The target is the Thoeris protein ThsB TIR-like domain-containing protein from Dehalogenimonas sp. WBC-2.

Target sequence: MAKTKVFVSYDFDYDAPLKETVIGQSKLPDSPFSINDVSLKETVVDWQQKAREYIESCDVFLVLLGENTHKCSGVLREAKMARQLNKTRFQLRKQGHMPIPVDGAGEVIVWKWKNLKHLLKREGKFD

Starting minibinder sequence: MEVKKMTLKEMKELAKKVYESKDIIIIFELDAEPDDDDDDDGDGIFIDDTEEAYKKLMSLSEEDIKKYGSSFLLMLKDKEIYFAYFSKEQ

This is the structural model for those sequences.
Amino acid sequence: MAKTKVFVSYDFDYDAPLKETVIGQSKLPDSPFSINDVSLKETVVDWQQKAREYIESCDVFLVLLGENTHKCSGVLREAKMARQLNKTRFQLRKQGHMPIPVDGAGEVIVWKWKNLKHLLKREGKFD
Amino acid sequence: MEVKKMTLKEMKELAKKVYESKDIIIIFELDAEPDDDDDDDGDGIFIDDTEEAYKKLMSLSEEDIKKYGSSFLLMLKDKEIYFAYFSKEQ
């Protein structure tokens, strides 16, 4: 069974360190998941159209919650797409932080490596 | 991005260079390996201030490291991104 494919949605203007962290975690030897790096907006012409394709092909839509993510129009648009496509959706919060979640983007989970491994372990469980 | 397993000594050496260059250090997770204790959700250490992260890292001993199940640092140096870890699978 291939690794769980994750689409990561985050506040591009403020939360790039969060995105880099989850990319690093996806590359750990015991990672159950992979992230499509082309989801980075800077390298994609017509991102709105391409984002839907990437979200449709993923197993899990994952929001990384920063302080203002709930107001980030790009994240809100992507979460709406994921909801309309009936994708499994979760949100990660940093330890010790209680940010406002993105509406309709799934359950908020504490961002620990143990939790991510459990949440994203693949055995035919998504969809 | 460079994803590297490091000893504590190697992490401190890289972090010192990063700090001296006024670059970025984030401790993303220092977390005691698990009791699956009840519902305490978020008691690991996250430090996104570079000075605090540096001071915390430099304060750690090898004995401290043995008690952590997962330890991750994100460091930026000279436009290179390093994701460093020394977590141990039980």

All structures and binding changes here are computed predictions, not laboratory measurements.

## Mutant 1: E29M

Does the replacement E29M hurt or help binding to the target?

Prediction: It helps. On strand 2 of the binder, E29 lies against target K112 and hydrogen-bonds to the backbone of target W113. Methionine rests on target W111 instead, a plausible partner for a nonpolar side chain. Binder D31 takes over the W113 backbone bond and adds one to target Q95, while binder F46 reaches target L18. These gains seem to outweigh contacts lost by binder F28 and D41. E29M is carried forward.

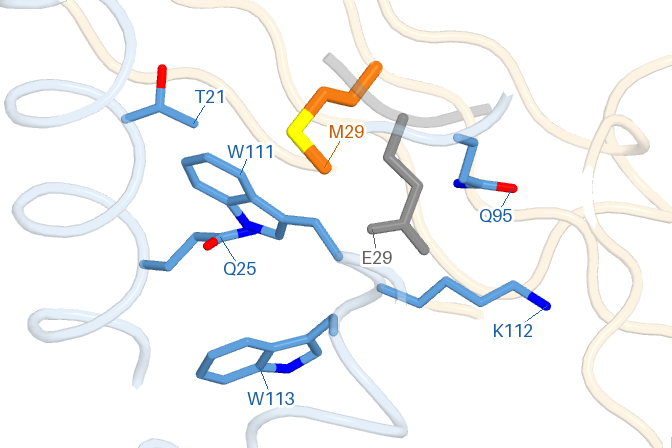
E29M, with the old side chain gray, the new one orange and target residues including W111, K112 and W113 blue. Each close-up shows one of several predicted models, with close polar atoms joined by dashes; the text goes by what most predictions agree on, which may be fewer bonds.

## Mutant 2: Y85T

Rank Y85T against the best design so far: which binds more strongly?

Prediction: The best design so far is expected to bind more strongly. Y85, on binder strand 5, covers target L28 and P29, whereas the shorter threonine only grazes L28. Binder F83 also loses touch with that leucine, so the cost probably comes from uncovering a nonpolar patch.

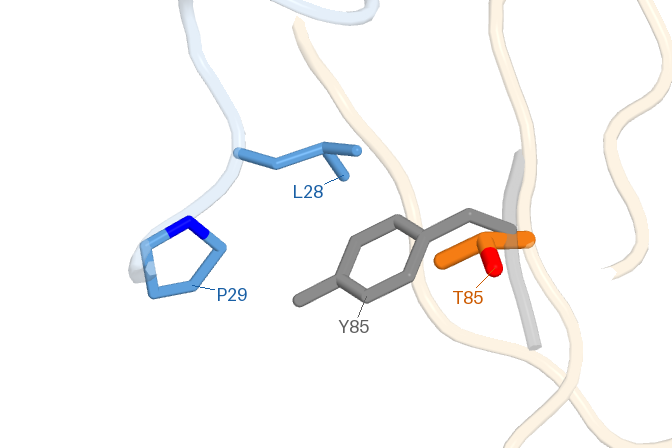
Y85T beside target L28 and P29.

## Mutant 3: D31Q

How does D31Q change affinity for the target?

Prediction: It probably lowers it. D31, on binder strand 2, sits against target K112 and hydrogen-bonds to target Q95 and the W113 backbone. Glutamine, longer and uncharged, makes no lasting contact. A new backbone hydrogen bond from binder D39 to target K112 apparently cannot compensate.

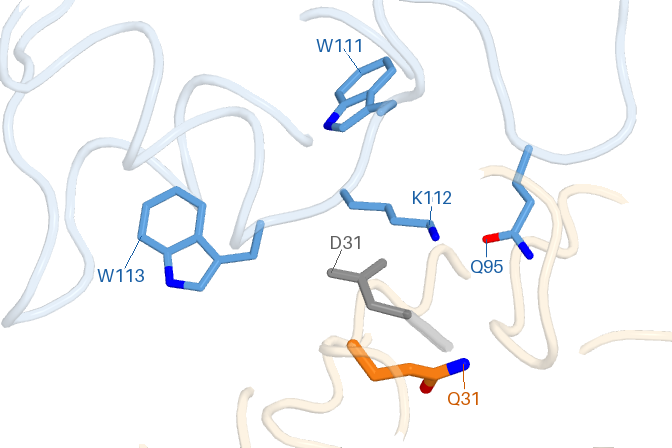
D31Q with target Q95, W111, K112 and W113.

## Mutant 4: F46Y

True or false: the F46Y mutant binds less tightly than the best design so far.

Prediction: True, its modelled binding is weaker. F46, on binder strand 3, nestles among target L18, K94 and W111. Tyrosine keeps only the K94 contact, and binder D48 loses its salt bridge to that lysine. The added hydroxyl may fit poorly in this largely nonpolar spot.

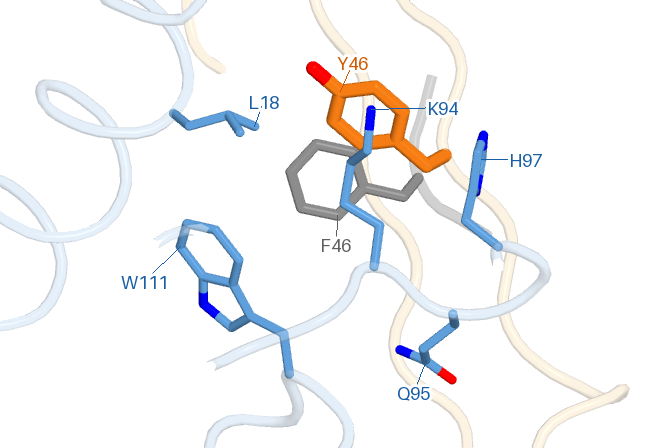
F46Y with target residues including L18, K94 and W111.

## Mutant 5: M29V/I45P/Y85F

Say whether M29V/I45P/Y85F hurts or helps binding.

Prediction: It hurts. Binder V29 falls short of target W111, and P45 gives up a faint contact with target Q95, to which binder D31 also stops bonding. Binder F85 still covers target L28 and P29. The shorter side chain at 29 or the proline in strand 3 could be responsible, but their effects cannot be separated.

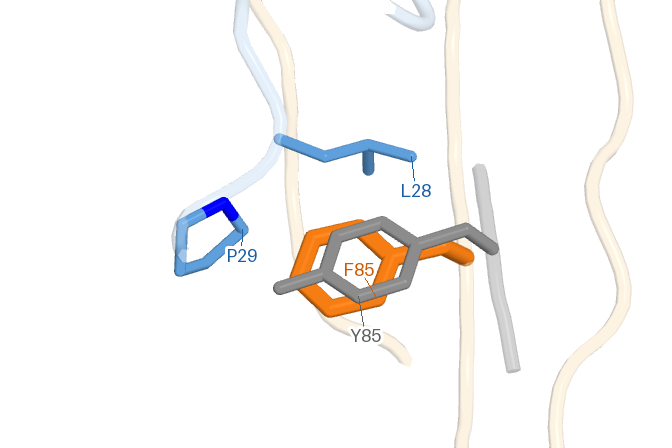
The Y85F replacement beside target L28 and P29.

## Mutant 6: D31P

Which binds more strongly, the D31P mutant or the best design so far?

Prediction: The best design so far, by a wide margin. Proline loses the aspartate's contacts with target Q95, K112 and W113. The binder shifts, and its D41 no longer pairs with target R93. Besides removing the carboxylate, proline may distort strand 2, since it has no backbone NH to offer the sheet.

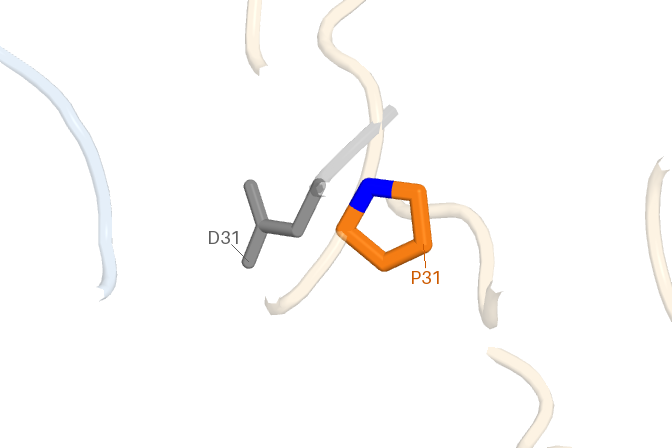
D31P, with the old binder laid onto the new pose and no target residue near enough to draw.

## Mutant 7: D31W

What does D31W do to affinity?

Prediction: It probably lowers it. Despite its size, tryptophan finds no stable hold where aspartate engages target Q95, K112 and W113. The binder again moves, breaking the salt bridge from its D41 to target R93. Together with D31Q and D31P, this suggests that the site suits a short, negatively charged hydrogen-bond acceptor.

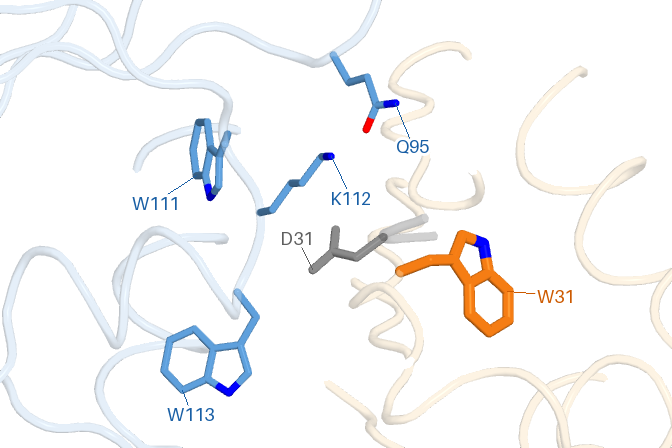
D31W with target Q95, W111, K112 and W113.

## Mutant 8: Y85P

True or false: the Y85P mutant binds less tightly than the best design so far.

Prediction: False; computed binding is roughly equal. Proline lets go of target P29 but, unlike threonine, stays firmly against target L28, which suggests that the leucine is the more important partner. Elsewhere, binder I25 replaces I26 against target P17. With no clear gain, the binder keeps Y85.

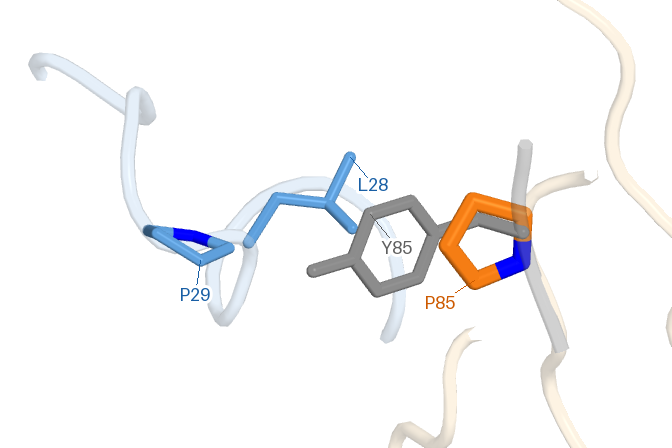
Y85P beside target L28 and P29.

## Mutant 9: V3I

Does V3I hurt or help binding?

Prediction: Neither. On binder strand 1, valine and isoleucine both lean on target K27. The extra carbon finds no new partner, and V3 stays.

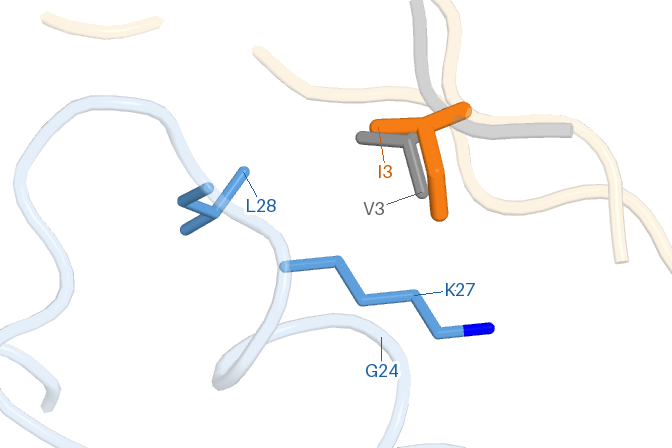
V3I with target G24, K27 and L28.

## Mutant 10: D41Q

Rank D41Q against the best design so far: which binds more strongly?

Prediction: Neither; they look equivalent. Removing the charge from this binder loop residue ends its salt bridge with target R93. However, neighbouring binder D40 takes up the pairing, and the backbone of binder A32 bonds to target Q95, which likely offsets the loss. D41 stays.

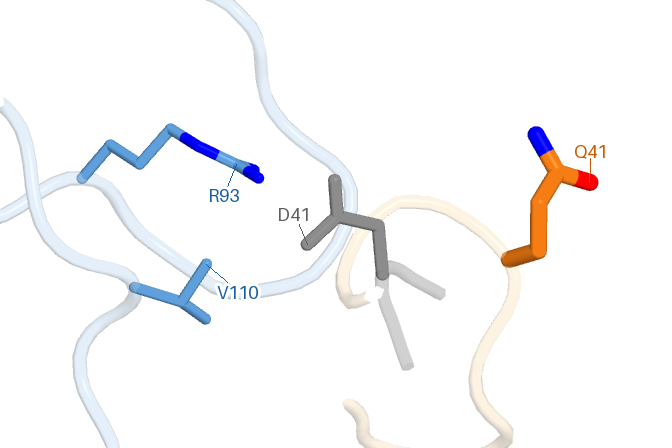
D41Q with target R93 and V110.

## Mutant 11: M29E/G44V/I81P

How does M29E/G44V/I81P change affinity?

Prediction: It probably lowers it sharply. Binder E29 reclaims the backbone of target W113, loop residue V44 presses on target Q95 and K112, and binder D31 loses all of those partners as the pose changes. Binder P81 still touches target E20, though it may strain strand 5. Displacement of D31 is a plausible cause, but no single replacement can be blamed.

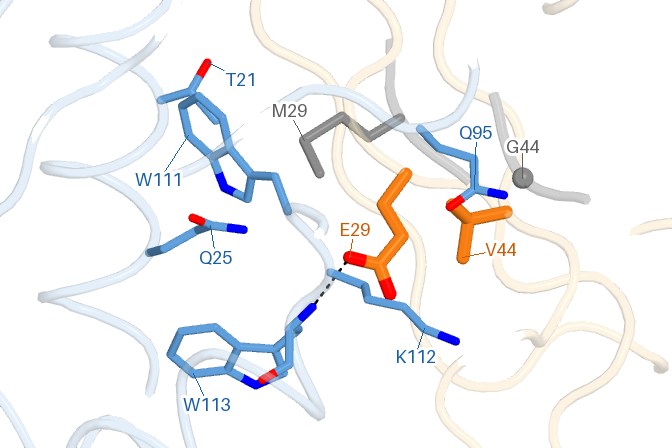
M29E and G44V with target residues including Q95, K112 and W113.

## Mutant 12: L30K/S70E/I81V

True or false: L30K/S70E/I81V binds less tightly than the best design so far.

Prediction: True, it is expected to bind far less tightly. Binder S70, on strand 4, only brushes target W113, and glutamate there brings a negative charge close to target D30. Binder K30 meets target W113, and V81 keeps the contact with target E20. The binder shifts, losing its D31 hydrogen bonds. Charge repulsion may contribute, although it is not tested alone.

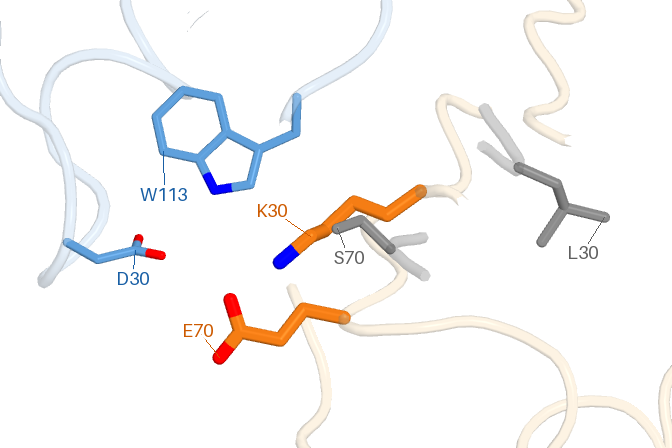
S70E and L30K with target D30 and W113.

## Mutant 13: M29E/G44S/Y85F

Say whether M29E/G44S/Y85F hurts or helps binding.

Prediction: It hurts. Binder S44 gains a backbone hydrogen bond to target Q95, and F85 preserves the tyrosine's contacts. Binder E29 leaves target W111 for K112 and the W113 backbone, and binder D31 again loses its grip. In each design with E29, the glutamate occupies that backbone site, suggesting that the two acidic residues compete for it.

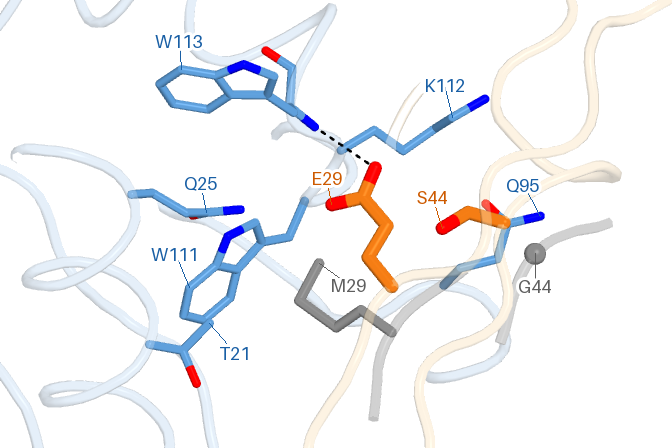
M29E and G44S with target residues including Q95, W111, K112 and W113.

## Mutant 14: I26A

Which binds more strongly, the I26A mutant or the best design so far?

Prediction: The best design so far, and by a long way. I26, on binder strand 2, rests against target P17, which alanine cannot reach. Binder M75 picks up that proline, but the pose changes and binder D31 and D41 lose contacts. These wider losses hint that the isoleucine's bulk also helps hold the binder in shape.

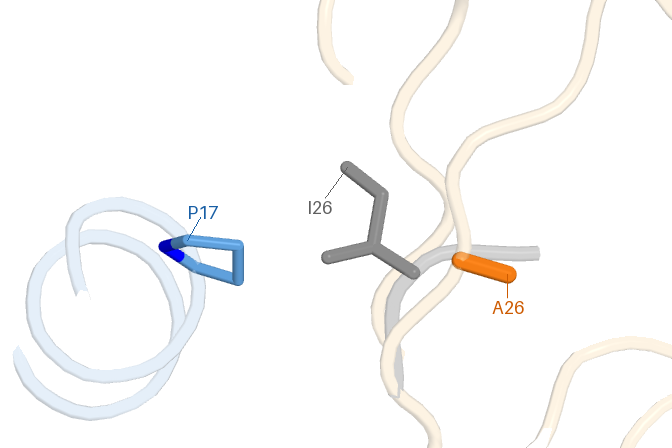
I26A beside target P17.

## Mutant 15: M29Q/G44S/F72H

What does M29Q/G44S/F72H do to affinity?

Prediction: It probably raises it. Binder Q29 trades methionine's nonpolar contact for hydrogen bonds to target Q25 and the W111 backbone. On strand 4, binder H72 keeps the phenylalanine's contacts with target Q25, L28 and W113 while adding its own hydrogen bond to Q25. Binder S44 settles against target K112.

The links from binder D31 to target Q95 and from binder D41 to target R93 are lost, but D31 still holds the target's W113 backbone. Giving the amide of target Q25 polar partners may explain the gain, though the credit belongs to the set. All three replacements are carried forward.

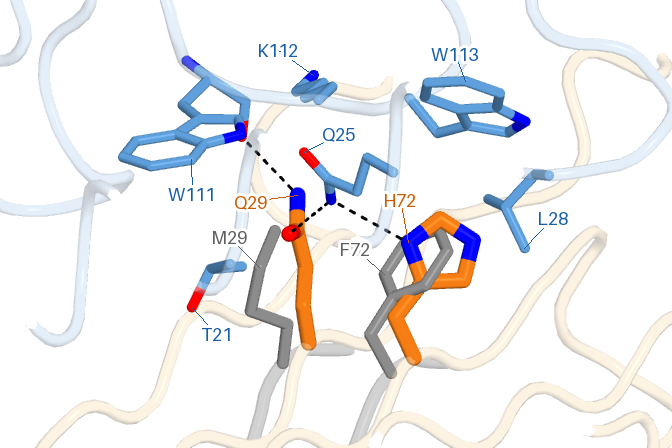
F72H and M29Q with target residues including Q25, L28, W111 and W113.

## Mutant 16: Q29F/D48H/L74Q

True or false: Q29F/D48H/L74Q binds less tightly than the best design so far.

Prediction: True, by a large margin. No reliable bound arrangement emerges, so only the old contacts offer clues. Phenylalanine cannot make the hydrogen bonds of binder Q29, and histidine lacks the charge that pairs binder loop residue D48 with target K94. Glutamine also puts a polar group where binder L74 lies along target P17, E20 and T21.

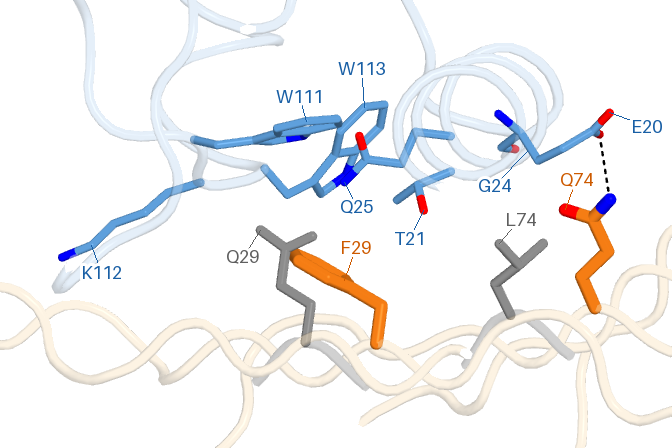
L74Q and Q29F with target residues including E20, T21, Q25 and W111.

## Mutant 17: F83Y

Does F83Y hurt or help binding?

Prediction: It hurts greatly. On binder strand 5, either ring lies across target T21, G24, Q25 and L28. With tyrosine, however, binder H72 loses its hold on target Q25, and binder D41 its salt bridge to target K112. The hydroxyl probably disturbs the closely fitted polar network beside the ring.

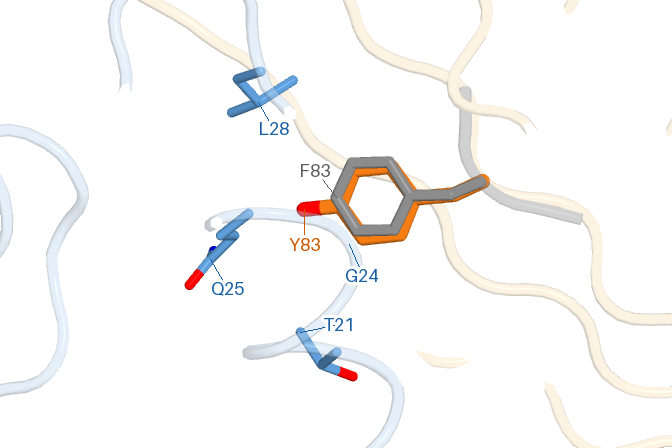
F83Y with target T21, G24, Q25 and L28.

## Mutant 18: I25R/S70D/H72Y

Rank I25R/S70D/H72Y against the best design so far: which binds more strongly?

Prediction: The best design so far is expected to be much stronger. The mutant cannot be placed on the target with confidence, so any explanation is tentative. Arginine adds charge where binder I25 meets target P17, binder D70 may repel target D30, and tyrosine may be too long to reproduce the bond from binder H72 to target Q25.

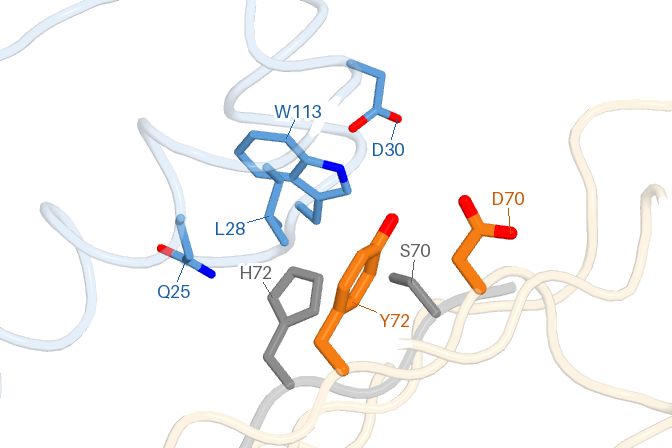
H72Y and S70D with target Q25, L28, D30 and W113.

## Mutant 19: D41E/G42V/S70M

How does D41E/G42V/S70M change affinity?

Prediction: It probably lowers it. Binder D41 forms a salt bridge with target K112 and a backbone hydrogen bond to target Q95, and glutamate keeps neither. Binder position 42 has no lasting contact before or after, though valine may restrict the loop. Binder M70 gains contact with target L28 and W113, but the set as a whole still loses ground.

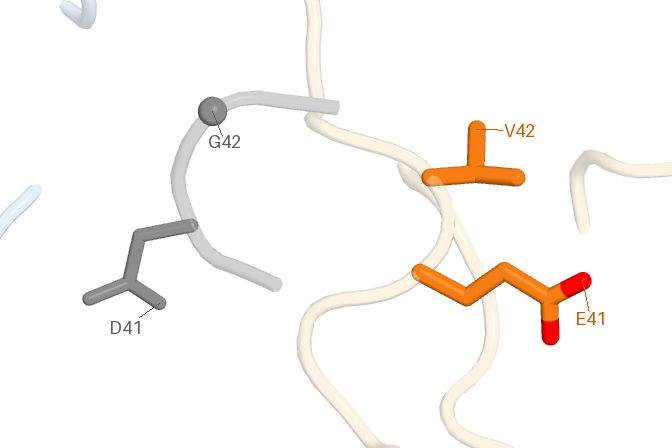
D41E and G42V, with the old binder laid onto the new pose and no target residue near enough to draw.

## What the predictions favor

The best design overall is mutant 15, which differs from the start by E29Q/G44S/F72H. It is predicted to bind far better than the starting design, with a confidently modelled interface.

Final sequence: MEVKKMTLKEMKELAKKVYESKDIIIIFQLDAEPDDDDDDDGDSIFIDDTEEAYKKLMSLSEEDIKKYGSSHLLMLKDKEIYFAYFSKEQ

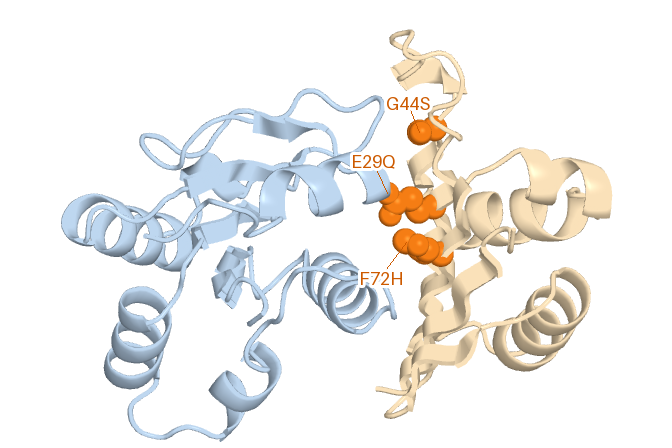
The whole final complex, with the target pale blue, the binder pale orange and the side chains that differ from the start as orange spheres.

The predictions favor a largely nonpolar sheet face against the target's stretch from P17 to P29. Binder I25, I27, L74 and L76 gather around target P17, F83 lies across the helix, and position 85 covers target L28, with either tyrosine or proline. Binder F46 supplies a nonpolar ring for target L18, K94 and W111.

Beside this face, they favor well-matched polar groups: binder glutamine 29 and histidine 72 for target Q25, accompanied by serine 44, and aspartate 31 for the target's W113 backbone. Binder D41 and D48 pair with target K112 and K94, although D41 is dispensable in an earlier design where D40 can stand in.

They disfavor replacing binder D31, adding a hydroxyl to F46 or F83, trimming I26 to alanine and putting threonine at 85. Glutamate at binder position 29 also fares poorly, seemingly by competing with D31. On the weaker evidence of combined replacements, they also argue against a negative charge at binder position 70, near target D30.